# Minibinder design against a Rhizobium response regulatory domain protein

A phenylalanine on a strand of the target sat where two parts of the starting minibinder met: a short binder strand and the binder's third helix each laid an aromatic ring against it. The target was a response regulatory domain-containing protein from an unclassified Rhizobium, and the binder had 63 residues. All structures and changes in binding described here were predicted by computer, with nothing measured at the bench.

Target sequence: MLAEDAVIELGFNVVGIAASRDEVPPFGRIEVAFVDCNLLDGPTGPDIGRELATAAVTVVFMTANPEILGDGVPKALGVISKPLLPLELTTVIQFAVDSRNGMKAVAPSRFRTFV

Starting binder: MSAAERRAARFAALGLDGPLSPEARERLEEMPMSWFFGREPPEDFSPETRRLLLEIFLRRAAQ

Backbone model:
């Protein structure tokens, strides 16, 4: 199964993209976020992810710079470093959605869990 | 200008209010980006734009 098909079959849509903090859509529209730590306005991703997770958004950090997250971000699911292998991408998407739905799922082996 | 108007102007500059131009697509492939998902379809994005953005998301995660 392609990762694209998994997202579509689960009924999820892209509701926003952000290259900077000002571009983050209203939190009420967001159910799952894949947050990069370094954005055009600097290393603002950890704060953005923390704010989203505090608002009960399911947050996964997907970044080339996972070290910026230190010991982790409260309530966020965790982090996986880019680039992802195709199977890892499908798995982390399914893991995030299943976690949000209260279902058990297995994270990819390279995923570092915070919750 | 309001925060909503600033957001709309940035999205229009990226081509997100219509078919994505080649320039907008190239920018989306290169810019650092966070990606947000939900089950309520956004009125802001056409179905075609949402599918194209999803394709870019998936490609960039593998890079």
């Amino acid at each position: 199964m392609l990762a694209e098909d998994a997202v579509i079959e689960l009924g999820f849509n892209v509701v926003g993209i952000a290259a900077s903090r000002d571009e983050v859509p209203p939190f009420g529209r967001i159910e799952v976020a894949f947050v990069d730590c370094n954005l055009l306005d600097g290393p603002t991703g950890p704060d953005i992810g923390r704010e989203l997770a505090t608002a009960a958004v399911t947050v996964v950090f997907m970044t080339a710079n996972p070290e910026i997250l230190g010991d982790g971000v409260p309530k966020a699911l965790g982090v996986i470093s880019k680039p992802l292998l195709p199977l890892e991408l499908t798995t982390v998407i399914q893991f995030a959605v299943d976690s949000r739905n209260g279902m058990k799922a297995v994270a990819p082996s390279r995923f570092r869990t915070f919750v | 200008m309001s925060a909503a108007e600033r957001r709309a102007a940035r999205f229009a500059a990226l081509g997100l209010d219509g078919p994505l131009s080649p320039e907008a697509r190239e920018r989306l492939e290169e810019m650092p980006m966070s990606w947000f998902f939900g089950r309520e379809p956004p009125e802001d994005f056409s179905p075609e734009t949402r599918r194209l953005l999803l394709e870019i998301f998936l490609r960039r995660a593998a890079q």

That phenylalanine was target F34. The binder's strand, S34 to G38, made backbone hydrogen bonds with target strands on either side, while its first helix lay near target E23 and R29. Each round applied substitutions to the running best, initially the starting binder.

## Round 1: S34N + F37V + R50E

Binder S34 hydrogen-bonded to the backbone of target A18 and D36, F37 packed against target V7, N13, V14 and F34, and R50 hydrogen-bonded to target N13. The variant was expected to be a much weaker binder and was dropped. It could not be placed reliably on the target. Valine probably underfilled the ring's hydrophobic site, though any of the substitutions could have contributed.

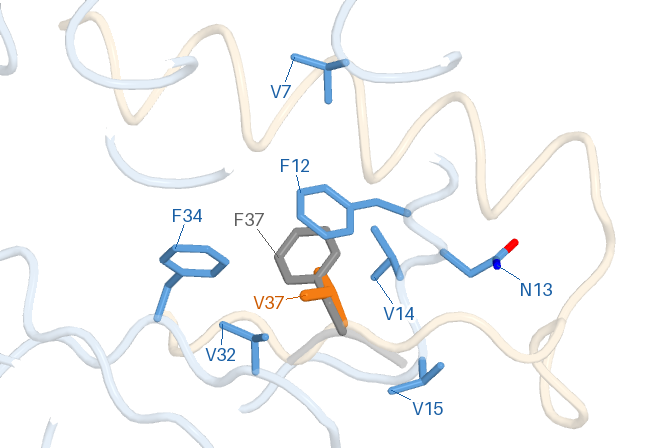
F37V near target V7, V14 and F34, with the old side chain gray, the new one orange and target residues blue. Throughout, dashed lines are the polar contacts of just the one model drawn; the description keeps to bonds found in a majority of the models.

## Round 2: L16K

Binder L16, in a loop, rested against target I17. Predicted binding was about the same with lysine, so the running best stood. K16 made no lasting target contact, and other contacts shifted from the binder's D44 and F45 toward its first helix. The leucine's contact appeared dispensable.

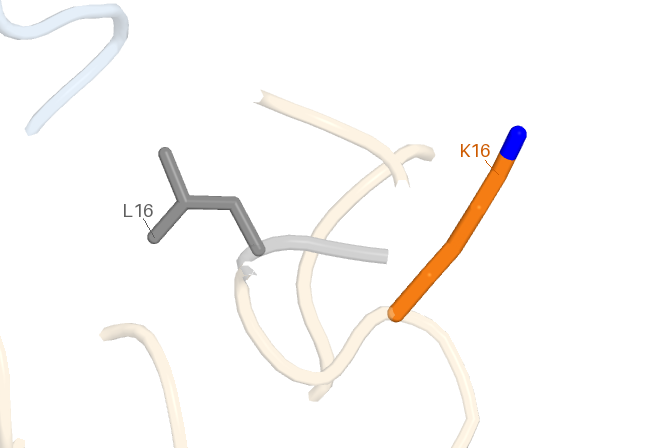
L16K, with the old binder overlaid on the new pose and no target residue near enough to draw.

## Round 3: M33F + F37E + R51H

Binder M33 covered target I17, A18 and A19, F37 occupied the hydrophobic site by target F34, and R51 only grazed target E4. A much weaker binder was expected, and the variant was discarded. No dependable complex emerged. Burying a carboxylate among nonpolar side chains is costly, making F37E the likeliest cause, although it was not tested alone.

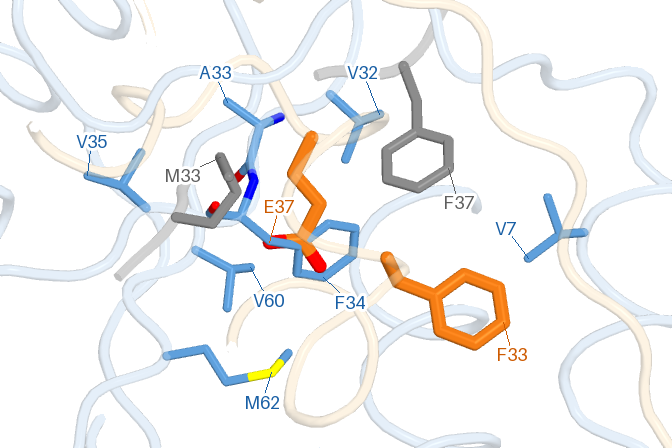
M33F + F37E, with the variant overlaid on the earlier pose near target V7, V32, F34 and M62.

## Round 4: E40M + L54E + A61V

Binder E40 brushed target N13 and V15, and L54 packed against target E4, V7 and I8. Binder A61 touched target L89 and shared a backbone hydrogen bond with target L84. This combination was expected to be a weaker binder and was not kept. Its placement was uncertain. Glutamate at 54 would face nonpolar residues and a like charge, while branched valine might crowd position 61.

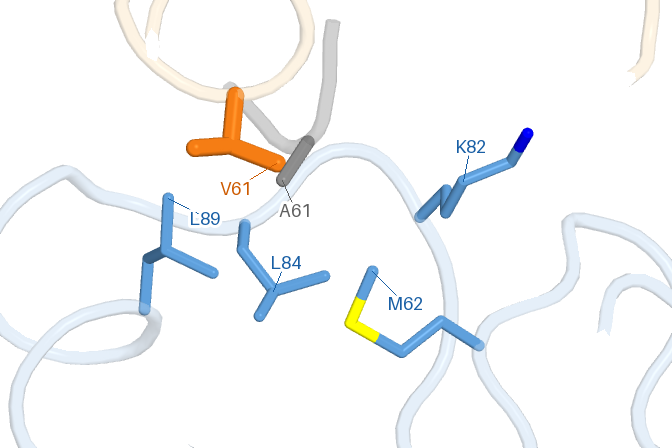
A61V near target M62, K82, L84 and L89.

## Round 5: A4E

Binder A4, in the first helix, had no persistent contact with the target. The variant was expected to be a stronger binder and became the running best. The new glutamate made no persistent contact either, so contacts did not explain the gain. An acidic residue near a helix's N terminus can stabilize it, which may have helped.

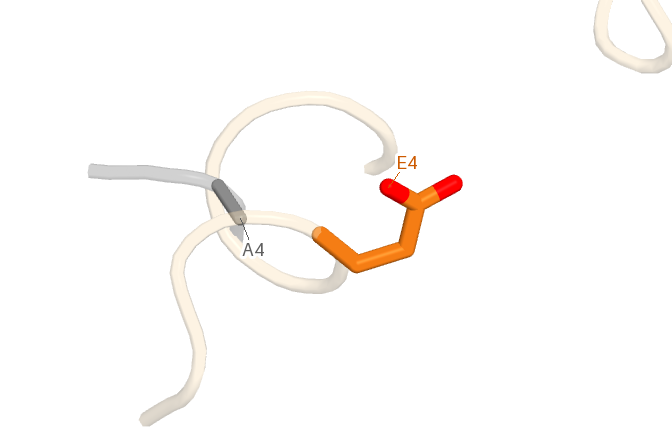
A4E, with no target residue near enough to draw.

## Round 6: M33S + L58R

Binder M33 lay over target I17, A18 and A19, and L58 packed against target A3, E4 and L89. Together the substitutions were expected to give a stronger binder, and both were carried forward.

Binder R58 formed a salt bridge with target E4 and still packed against target L89, while S33 only skimmed its surroundings. Arginine plausibly suited this mixed surface, offering an aliphatic stem to the leucine and a positive tip to the glutamate. The credit could not be divided between the substitutions.

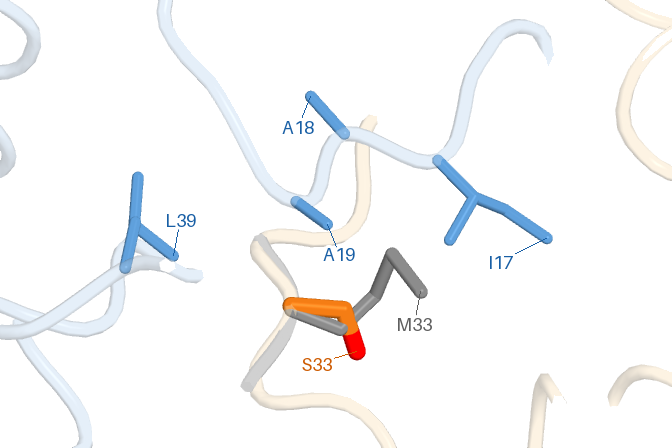
M33S beside target I17, A18, A19 and L39.

## Round 7: F36N + R39S

Binder F36 sat among target G16, A18, V24, P25, I30, A33 and L52. Binder R39 packed on target F12 and formed a salt bridge with target E31. The result was expected to be a much weaker binder and was set aside. No reliable binding arrangement was found, probably because small polar residues could replace neither the ring's extensive packing nor the arginine's reach and charge.

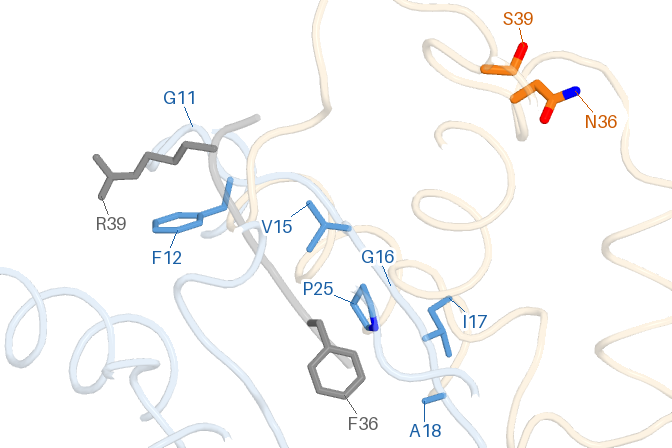
F36N + R39S, with the variant overlaid on the earlier pose near target F12, G16, A18 and P25.

## Round 8: P47E

Binder P47, in the third helix, made no sustained target contact. Glutamate left predicted binding essentially unchanged and was not adopted. It also stayed clear of the target, consistent with a position outside the interface.

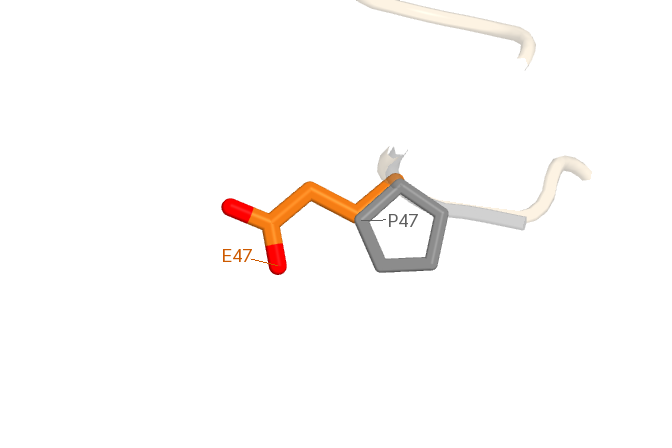
P47E, with no target residue near enough to draw.

## Round 9: A61K

Binder A61 nestled against target M62 and L89, its backbone bonded to target L84. With this single substitution, the design was expected to be a much weaker binder, and alanine stayed. The variant had no trustworthy placement. A long, charged side chain probably fitted poorly in this snug nonpolar spot, and nearby target K82 may have repelled it.

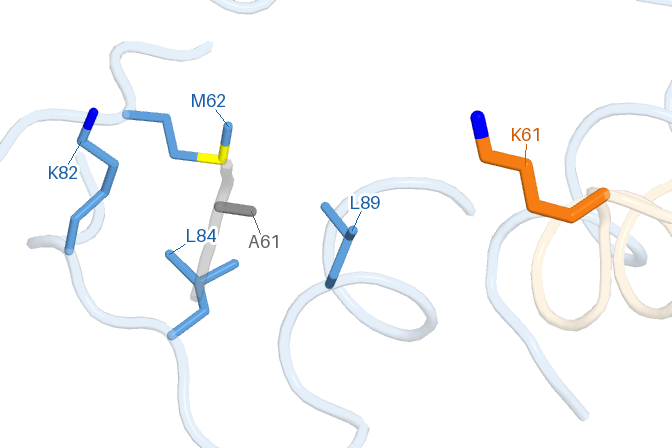
A61K, with the variant overlaid on the earlier pose near target M62, K82, L84 and L89.

## Round 10: G38S

Binder G38 ended the strand with a backbone hydrogen bond to target N13. The variant was expected to bind about equally well, and the running best was unchanged. Serine preserved that bond, packed on target V15 and hydrogen-bonded to target E31. There seemed to be room for a small side chain, but the added contacts brought no clear benefit.

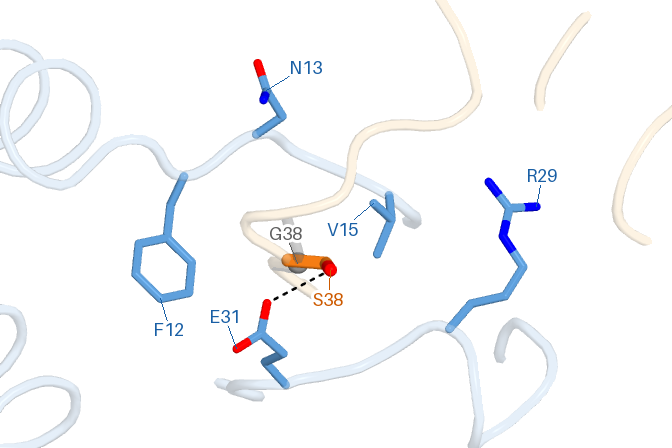
G38S near target N13, V15 and E31.

## Round 11: L14N + R39M + E55P

Binder L14 touched target I17, R39 engaged target F12 and E31, and E55 lay against the like-charged target E4. Expected to be a much weaker binder, this variant went no further. Its position on the target was unresolved. Methionine could not form the salt bridge, proline probably disrupted the third helix, and asparagine offered less hydrophobic packing; their effects could not be separated.

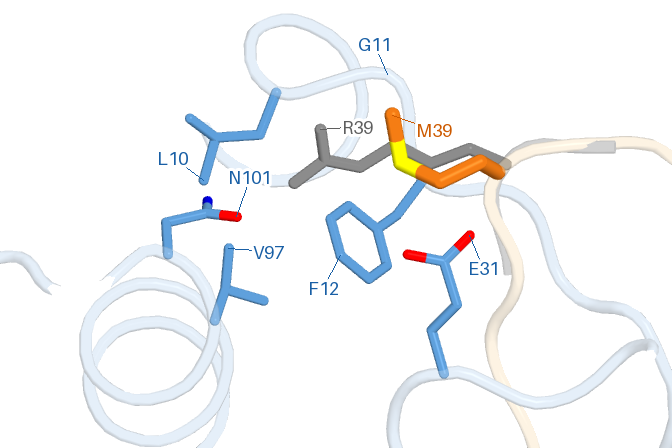
R39M near target G11, F12 and E31.

## Round 12: S33F + E55K + A61Y

Binder S33 skimmed the target around I17 to A19, E55 lay against target E4, and A61 touched target M62 and L89. The variant was expected to be a much weaker binder and was rejected.

Binder F33 packed on target I17, A18 and A19, but K55 hardly reached target E4 despite their opposite charges. Binder Y61 kept its backbone bond and touched target M62 and K82, losing target L89. Excess bulk at 61 would fit round 9, though this combination could not establish it.

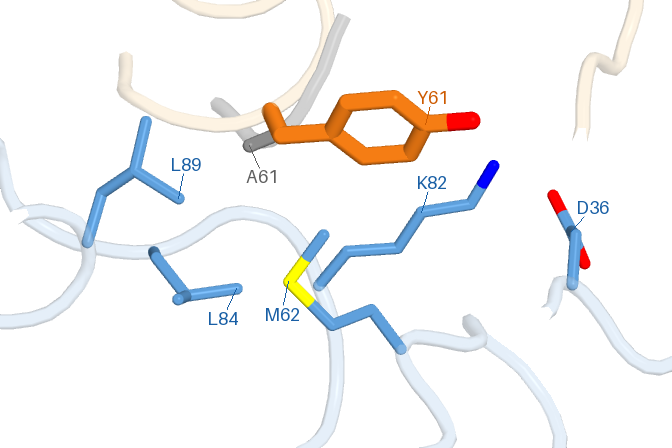
A61Y near target M62, K82, L84 and L89.

## Round 13: L28Y

Binder L28, in the second helix, packed against target I17 in the running best. Tyrosine was expected to make a weaker binder, so leucine remained. Y28 only grazed target I17, and further away binder F11 lost target V15 and binder R50 lost target I8 and F12. The larger ring may have altered how the binder's helices sat.

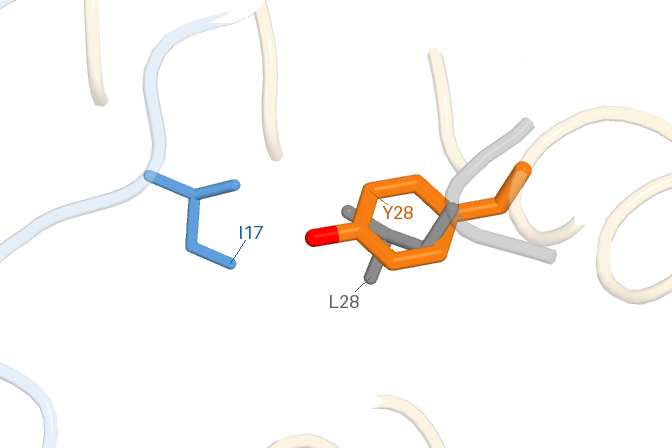
L28Y beside target I17.

## Round 14: S33L + R58L + A61M

Binder S33 lightly touched the target around I17, R58 formed a salt bridge with target E4, and A61 packed on target M62 and L89. A weaker binder was expected from these changes, and none was retained.

Binder L33 packed on target I17 and A19, L58 regained target A3 but gave up the salt bridge, and M61 reached additionally to target K82. The added packing apparently did not make up for the lost charge pair or possible crowding at 61.

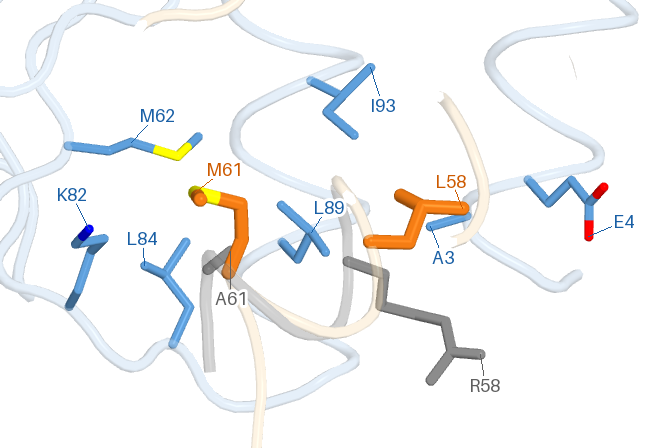
A61M + R58L near target E4, M62, K82 and L89.

## Round 15: A3P + E30R + L52A

Binder A3, E30 and L52, one in each helix, all lacked stable target contacts. The variant was expected to be a much stronger binder and took over as the running best.

Binder P3 packed on target P26, while R30 and A52 remained off the interface. Binder R7 gained packing on target P25 and P26 and a hydrogen bond to the backbone of target V15, although binder L28 lost target I17. Proline is well tolerated in a helix's first turn and may have helped seat this one, but the other substitutions could have acted through the fold.

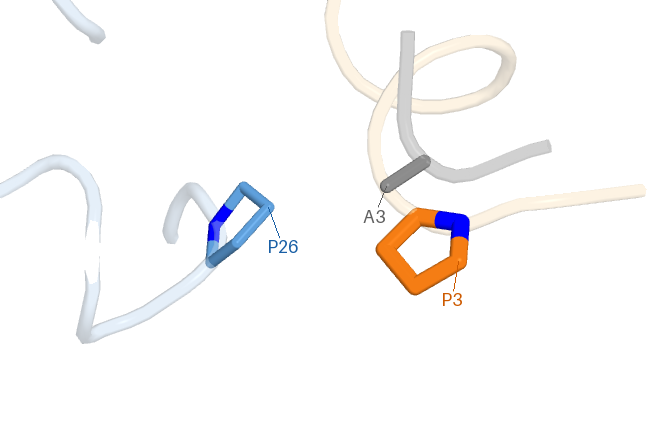
A3P beside target P26, with the old binder overlaid on the new pose.

## Round 16: F45D + R50K + F57W

Binder F45 grazed target V14, R50 packed on target I8 and hydrogen-bonded to target N13, and F57 packed against target F34, M62 and L89. This set was expected to yield a much weaker binder and was dropped.

Binder K50 kept the arginine's contacts, D45 brushed target N13, and W57 exchanged target M62 for target V7. The first helix lost contacts with target V15, P26 and R29. The larger ring or the new charge at 45 may have shifted the whole binder.

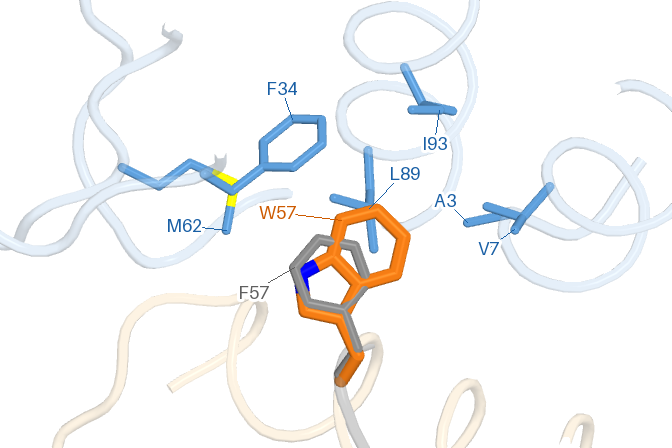
F57W near target V7, F34, M62 and L89.

## Round 17: E4V + R10M

In the running best, binder E4 now formed a salt bridge with target R29. Binder R10 formed another with target E23 and hydrogen-bonded to the backbone of target D22. The variant was expected to be a much weaker binder and was not kept. Binder V4 lost touch with the target, and M10 only packed on target E23. These charge pairs probably helped anchor the first helix.

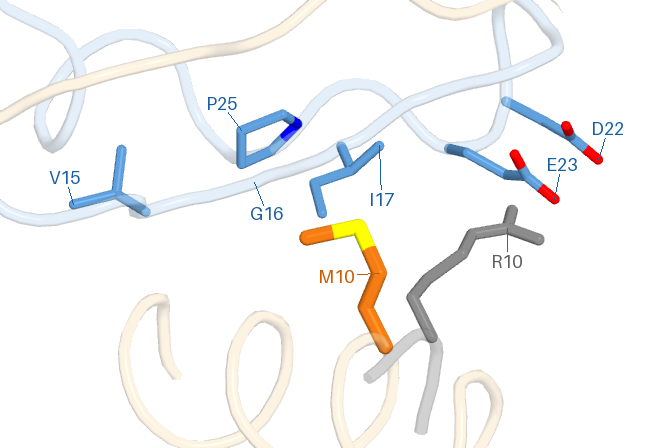
R10M near target D22, E23 and P25.

## Round 18: E40N + E55F

Binder E40 brushed target G28, R29 and E31, and E55 lay against target E4. With both replaced, a much weaker binder was expected, and the running best stood. No convincing complex was modelled. The old contacts did not explain this, since one residue was marginal and the other faced a like charge.

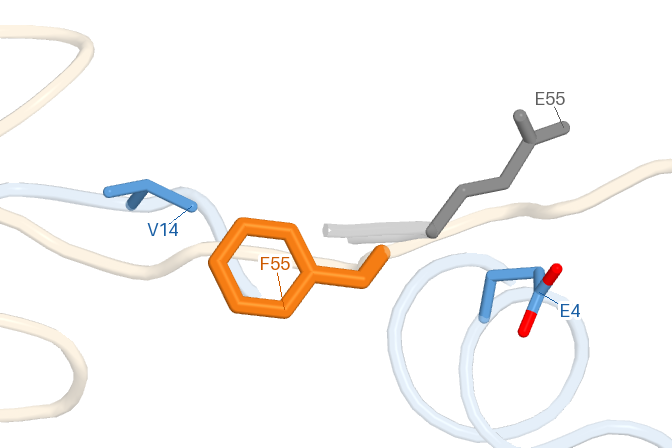
E55F, with the variant overlaid on the earlier pose near target E4 and V14.

## The final design and what the target wants

The best design overall came from round 15 and carried A3P + A4E + E30R + M33S + L52A + L58R. It had a confidently modelled interface and was expected to be a much stronger binder than the starting design.

Final binder: MSPEERRAARFAALGLDGPLSPEARERLERMPSSWFFGREPPEDFSPETRRALLEIFRRRAAQ

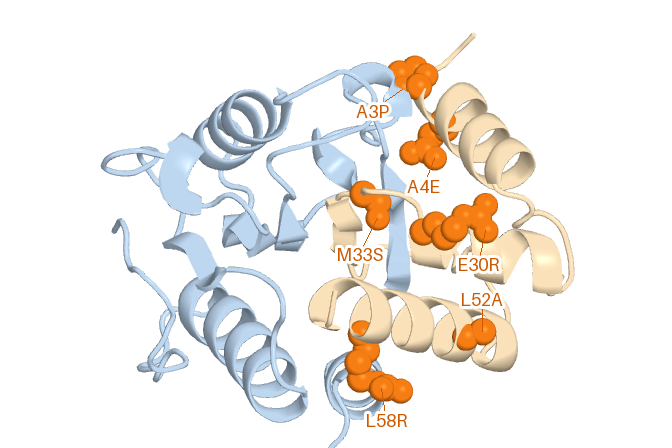
The final complex, with the target pale blue, the binder pale orange and side chains differing from the start as orange spheres.

The predictions favored a binder strand held by backbone hydrogen bonds, with phenylalanine at 36 against target V24, I30 and L52, and at 37 against target V7, V14 and F34. In the third helix they favored binder L54 on target V7 and I8, F57 on target F34 and M62, and a small alanine at 61 beside target L89.

Around this core, the preferred design matched charges: binder E4 with target R29, binder R10 with target E23, binder R39 with target E31, and binder R58 with target E4. It also placed binder P3 against target P26.

The predictions argued against smaller or polar replacements for the strand's phenylalanines, removal of those salt bridges, and larger residues at binder 28 or 61. Variants that replaced binder E55 also fared poorly, despite its acidic neighbor on the target. Most of this evidence came from combined substitutions; only L28Y and A61K were shown to be unfavorable on their own.